Client: The target is an orphan protein from Paraglaciecola, possibly a single domain of it: MKFLLGLMLSLTLFGAVADEGDVADAALIAELKQYCNDIAEEDGTGGQNLNTFLLECVNNELTNEGYQKVEKI

The starting minibinder is: SPEEILEAKIAKRLINQIAYLIKKLFRIKNKLKDREKAERIIRILERILDYVEGNDLSLDELDFIIDILEIIYEIVDEMIKNN

Consultant: All structures and binding changes here come from computational prediction, not measurement.

Client: Are Arg13→Phe and Asn83→Arg in the binder predicted to be gain-of-affinity mutations?

Consultant: Yes, predicted affinity improves. In the binder's first helix, Arg13 trades its salt bridges with target Glu42 and Asp43 for a ring resting against Asp38 and Glu42. At the C-terminus, where Asn83 has no lasting contact, arginine hydrogen-bonds to the backbone of target Asn64. Binder Gln17 also gains contact with target Tyr35. Either mutation could be responsible, and both go into the parent, the best design so far.

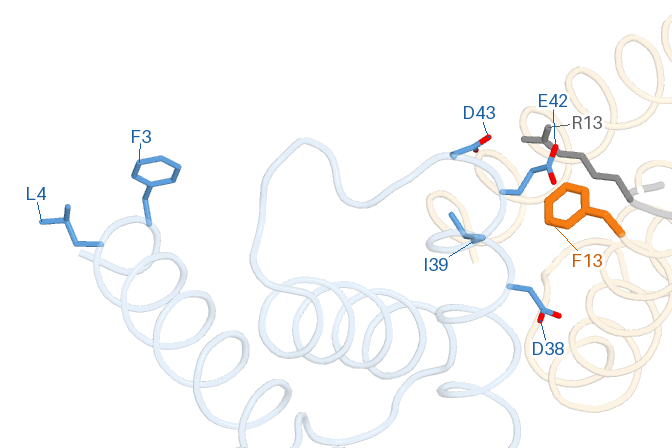
Arg13→Phe near target Phe3, Asp38, Glu42 and Asp43, with the old side chain gray, the new one orange and target residues blue. Here and below, any dashes link polar atoms that lie close in one sampled model; the description keeps to bonds found in a majority of the models.

Client: Do Ile28→Asn and Arg83→Ser strengthen binding in the model?

Consultant: No, predicted binding gets much weaker, with no reliable placement of the binder. In the parent, Ile28 on the first helix lies against target Glu65. Asparagine is more polar and less suited to a helix, and serine probably cannot reach the backbone of target Asn64. The parent stays.

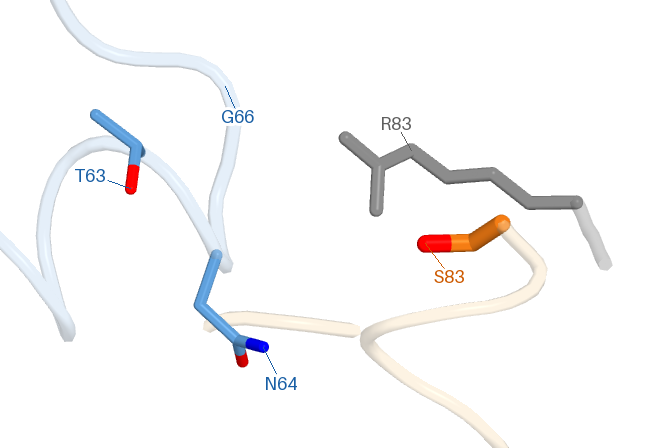
Arg83→Ser, overlaid on the parent's pose, near target Thr63, Asn64 and Gly66.

Client: Tell me what Ile28→Leu and Ile80→Arg do to predicted affinity.

Consultant: They lower it sharply, and both are dropped. The parent's two isoleucines rest on target Glu65 and Asn64 respectively, while the variant has no dependable pose. Putting a long, charged side chain at 80, in the third helix, is the more drastic change, but this step cannot separate the two.

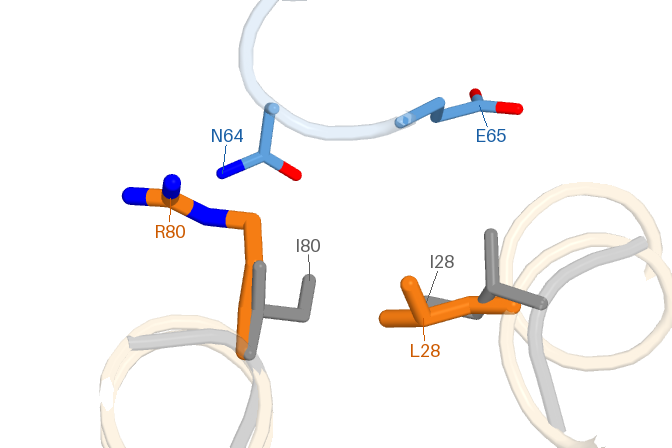
Ile80→Arg and Ile28→Leu, overlaid on the parent's pose, beside target Asn64 and Glu65.

Client: Are Tyr20→Gln and Arg83→Lys expected to gain affinity?

Consultant: No, they greatly reduce predicted affinity and leave the pose uncertain. Tyr20, midway along the first helix, sits against target Glu31, Leu32, Tyr35 and Glu61, and hydrogen-bonds to Glu61. Glutamine probably cannot replace that broad ring, and lysine may not reproduce the bond from Arg83 to target Asn64. Neither is kept.

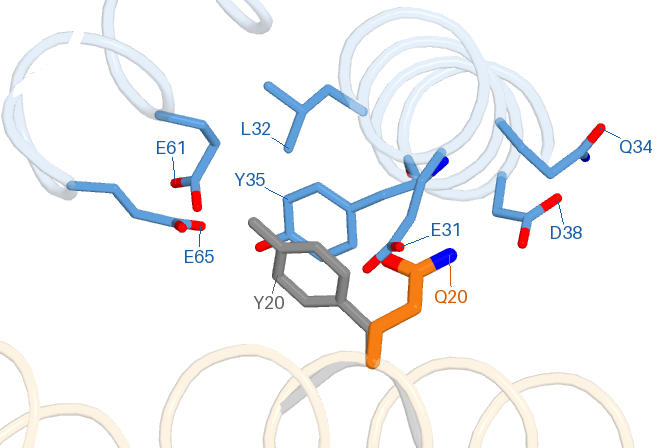
Tyr20→Gln, overlaid on the parent's pose, among target Glu31, Leu32, Tyr35 and Glu61.

Client: Do Tyr20→Asn and Lys23→Arg strengthen the modelled binding?

Consultant: No, it gets far weaker, again without a trustworthy pose, so the parent stands. Lys23 only grazes target Glu31, and arginine preserves its charge. Losing the Tyr20 ring, as in the previous step, seems the likelier cause.

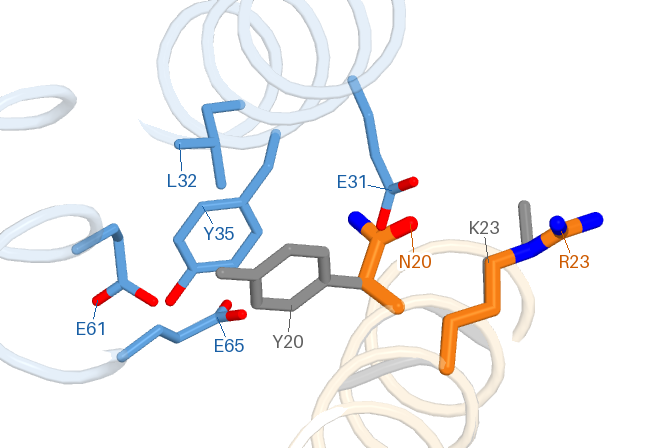
Tyr20→Asn and Lys23→Arg, overlaid on the parent's pose, near target Glu31, Tyr35 and Glu61.

Client: What do Ile66→Ala and Tyr73→Phe do to computed affinity?

Consultant: They raise it substantially. Both sit in the third helix. Ile66 has no stable target contact, whereas alanine meets target Met1. Tyr73 only brushes target Tyr35, whereas phenylalanine packs against Phe3 and Leu4. A smaller residue at 66 and a ring without its hydroxyl may let this helix settle onto the target's hydrophobic N-terminus. The pair joins the parent and shares the credit.

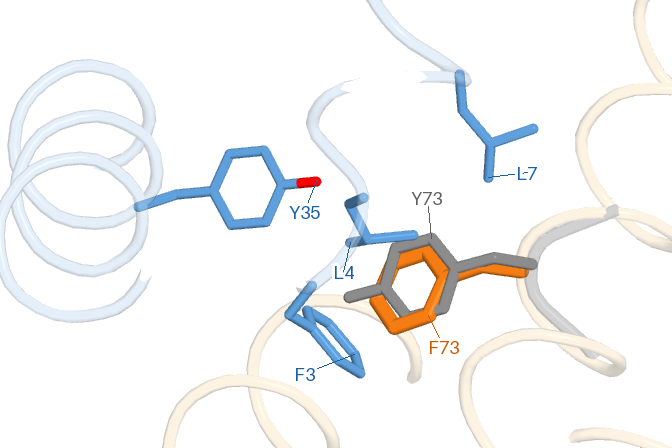
Tyr73→Phe, with the earlier binder overlaid on the new pose, near target Phe3, Leu4, Leu7 and Tyr35.

Client: Are Glu70→Leu and Glu74→Asp predicted to be gain-of-affinity mutations?

Consultant: No, predicted affinity falls steeply. Glu70 just skims target Phe3, while leucine engages Phe3, Gly6 and Leu7. Neither residue at 74 holds a contact. However, the binder shifts and its Ala66 leaves target Met1, so the added packing may come at the expense of the overall fit. The parent stays.

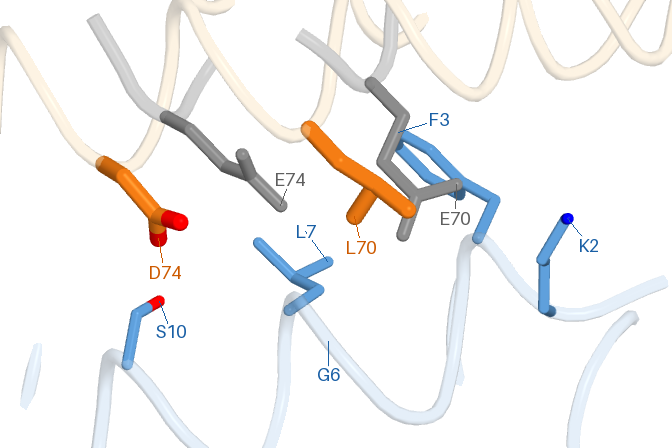
Glu70→Leu and Glu74→Asp near target Phe3, Gly6, Leu7 and Ser10.

Client: Do the reversions Phe13→Arg and Arg83→Asn strengthen binding in the model?

Consultant: No, it is predicted to get much weaker. Arg13 recovers its salt bridges with target Glu42 and Asp43, but the bond from position 83 to target Asn64 disappears. The pose moves, separating binder Ile10, Gln17 and Tyr20 from target Met1, Tyr35 and Glu31 respectively. The salt bridges apparently cannot cover those losses, and Phe13 and Arg83 remain.

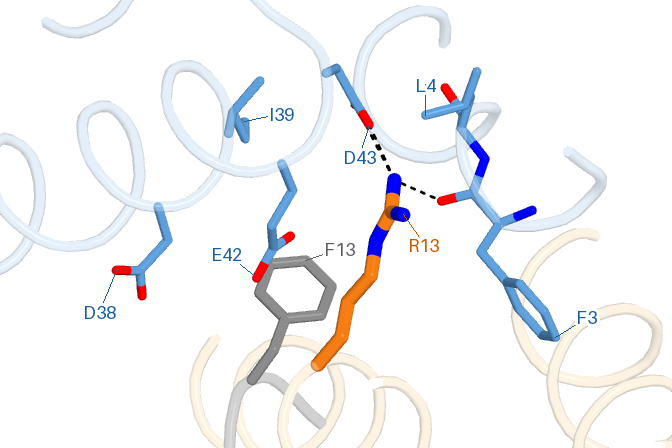
Phe13→Arg near target Phe3, Leu4, Glu42 and Asp43.

Client: Tell me what Ile10→Met and Glu74→Leu do to predicted affinity.

Consultant: They leave it essentially unchanged. Methionine at 10 touches target Met1 just as isoleucine does. Leu74 adds a hydrophobic contact with target Leu7, but binder Ala66 loses Met1, which may offset it. Neither is adopted.

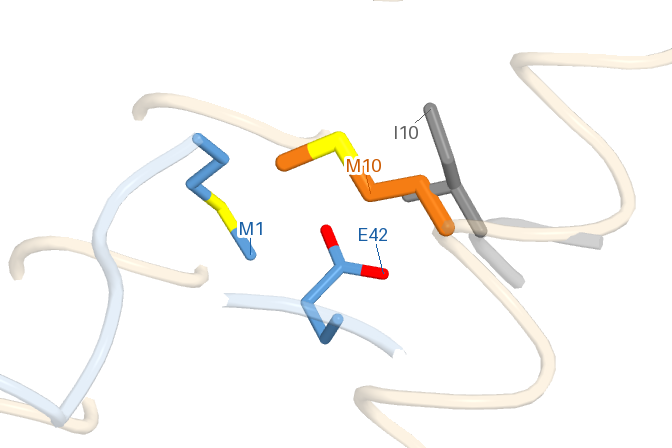
Ile10→Met beside target Met1 and Glu42.

Client: Is Ile28→Leu alone expected to be a gain-of-affinity mutation?

Consultant: Yes, predicted affinity improves, and Leu28 enters the parent. Both side chains lie against target Glu65, so the contacts do not explain the gain. Leucine's shape or its greater helix preference may help. This also points to Ile80→Arg as the problem in the earlier pairing, although the parent has since changed.

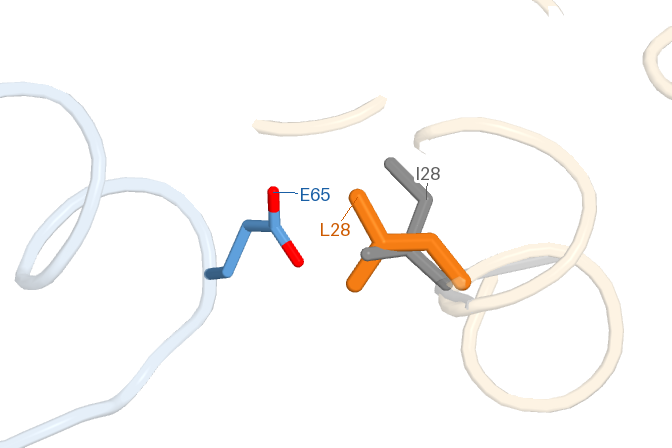
Ile28→Leu beside target Glu65.

Client: Do Asp63→Glu and Ile80→Met strengthen the modelled binding?

Consultant: No, it gets far weaker, and the parent stays. Position 63 loses only a faint touch on target Met1, and Met80 still rests on target Asn64. Those small differences do not account for so large a drop.

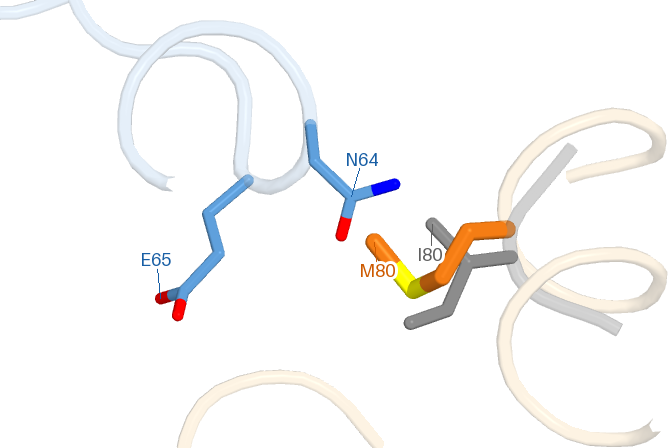
Ile80→Met beside target Asn64 and Glu65.

Client: What does Phe13→Met do to computed affinity?

Consultant: It lowers it sharply. Phenylalanine spans target Phe3, Asp38 and Glu42, but methionine retains only Glu42. The binder shifts and its Gln17 loses target Tyr35. Since this is a lone mutation, it suggests that a flexible hydrophobic chain cannot stand in for the flat, rigid ring. Phe13 stays.

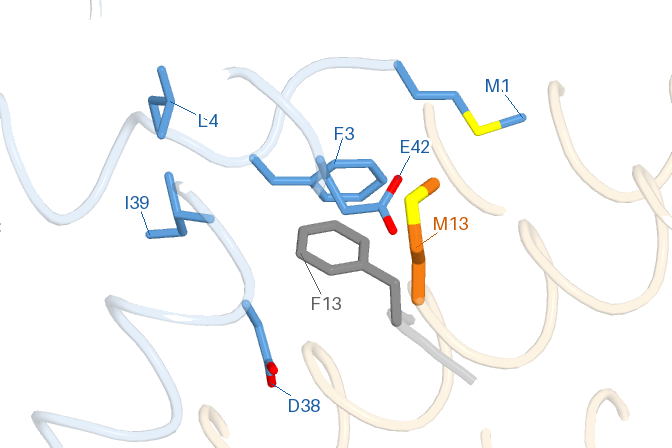
Phe13→Met near target Phe3, Asp38 and Glu42.

Client: Are Tyr20→Phe and Phe73→His predicted to gain affinity?

Consultant: No, they reduce predicted affinity. Phe20 keeps the packing on target Glu31, Leu32 and Tyr35 but has no hydroxyl to bond with Glu61. The more polar His73 gives up target Phe3 and Leu7 and only grazes Tyr35. Either loss could matter, and neither mutation is kept.

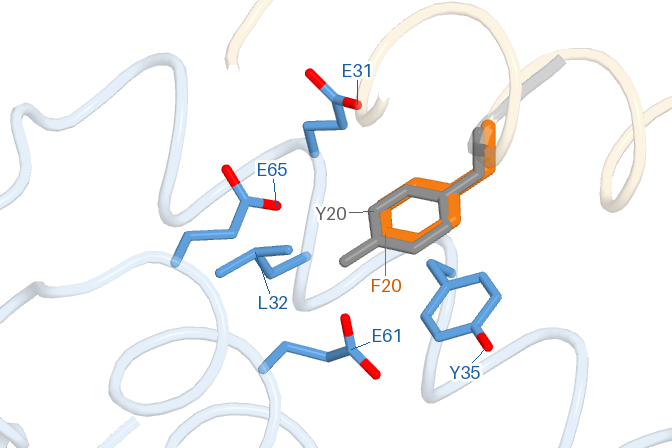
Tyr20→Phe among target Glu31, Leu32, Tyr35 and Glu61.

Client: Do Phe13→Lys and Leu28→Tyr strengthen binding in the model?

Consultant: No, predicted binding gets much weaker, and no credible pose emerges. Lysine might seem suited to target Asp38 and Glu42, but it removes the ring, as methionine does. Tyrosine may also be too bulky beside target Glu65. The parent stands.

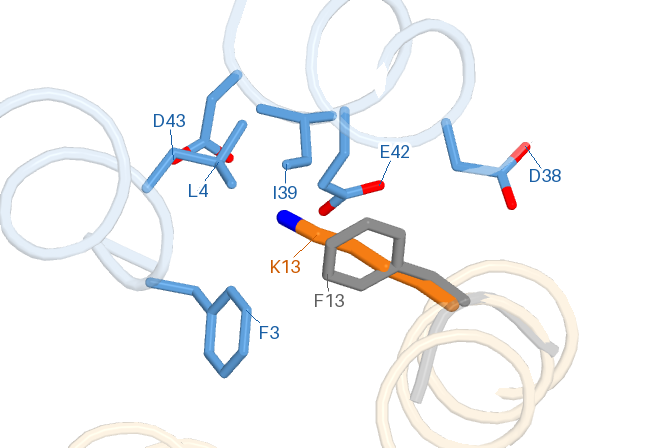
Phe13→Lys, overlaid on the parent's pose, near target Phe3, Asp38 and Glu42.

Client: Tell me what Ile10→Leu does to predicted affinity.

Consultant: It leaves it about the same. Leucine preserves the contact with target Met1, and binder Leu69, Phe73 and Glu74 pick up target Phe3, Leu4 and Leu7 respectively. These extra contacts bring no clear benefit, so Ile10 stays.

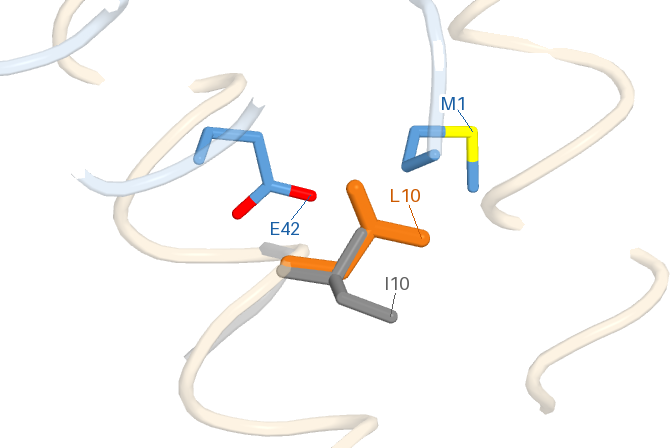
Ile10→Leu beside target Met1 and Glu42.

Client: Are Ile10→Val and Lys24→His expected to be gain-of-affinity mutations?

Consultant: No, predicted affinity drops heavily and the pose becomes unreliable. Lys24 forms a salt bridge with target Glu61, hydrogen-bonds to Asn64 and lies against Glu65. Histidine, shorter and mostly neutral, probably cannot do all that, though valine may also fall short of target Met1. Both are dropped.

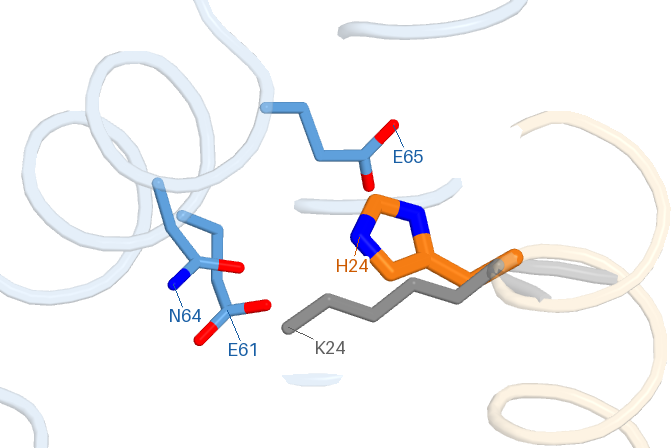
Lys24→His, overlaid on the parent's pose, near target Glu61, Asn64 and Glu65.

Client: Do Lys9→His and Glu70→Ile strengthen the modelled binding?

Consultant: No, it gets far weaker, with no convincing pose, and the parent stays. Lys9 only brushes target Glu42, and Glu70 only skims target Lys2, Phe3 and Gly6. Such light contacts explain little, though both mutations remove a charge near an opposite one on the target.

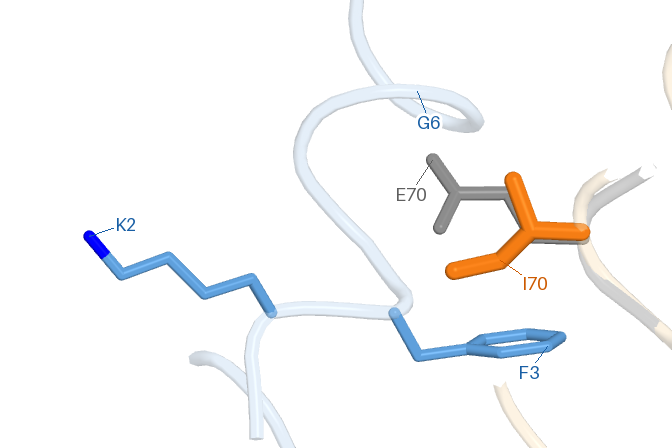
Glu70→Ile, overlaid on the parent's pose, near target Lys2, Phe3 and Gly6.

Client: Which design is best overall?

Consultant: The one carrying Arg13→Phe, Ile28→Leu, Ile66→Ala, Tyr73→Phe and Asn83→Arg. It is predicted to bind far better than the start, with a confidently modelled interface: SPEEILEAKIAKFLINQIAYLIKKLFRLKNKLKDREKAERIIRILERILDYVEGNDLSLDELDFIADILEIIFEIVDEMIKNR

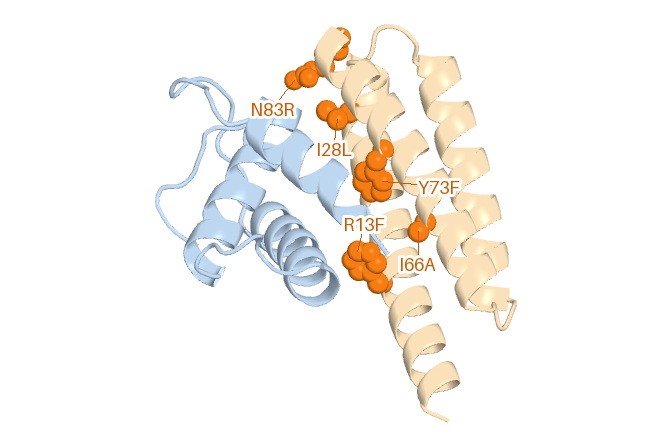
The final complex, with the target pale blue, the binder pale orange and side chains that differ from the start as orange spheres.

Client: What does this target want from a binder?

Consultant: The predictions favor two rings on the first helix: Phe13 against target Phe3, Asp38 and Glu42, and Tyr20 against target Leu32 and Tyr35, with its hydroxyl on Glu61. Between them, Gln17 touches target Phe3 and Tyr35. Long, positive side chains follow, with Lys24 pairing with target Glu61 and Arg27, never varied, with Glu31 and Glu65. Leucine is preferred at 28.

At the target's hydrophobic N-terminus, they favor small Ala66 together with nonpolar Phe73, while position 10 accepts isoleucine, leucine or, apparently, methionine. At target Asn64, they favor Ile80 for packing and Arg83 for a backbone hydrogen bond.

They disfavor losing the ring at 13 or 20, replacing Lys24 or Ile80, and making 70 hydrophobic, although only the case for Phe13 rests on a lone mutation. They also discourage adding contacts or salt bridges that displace the rest of the binder.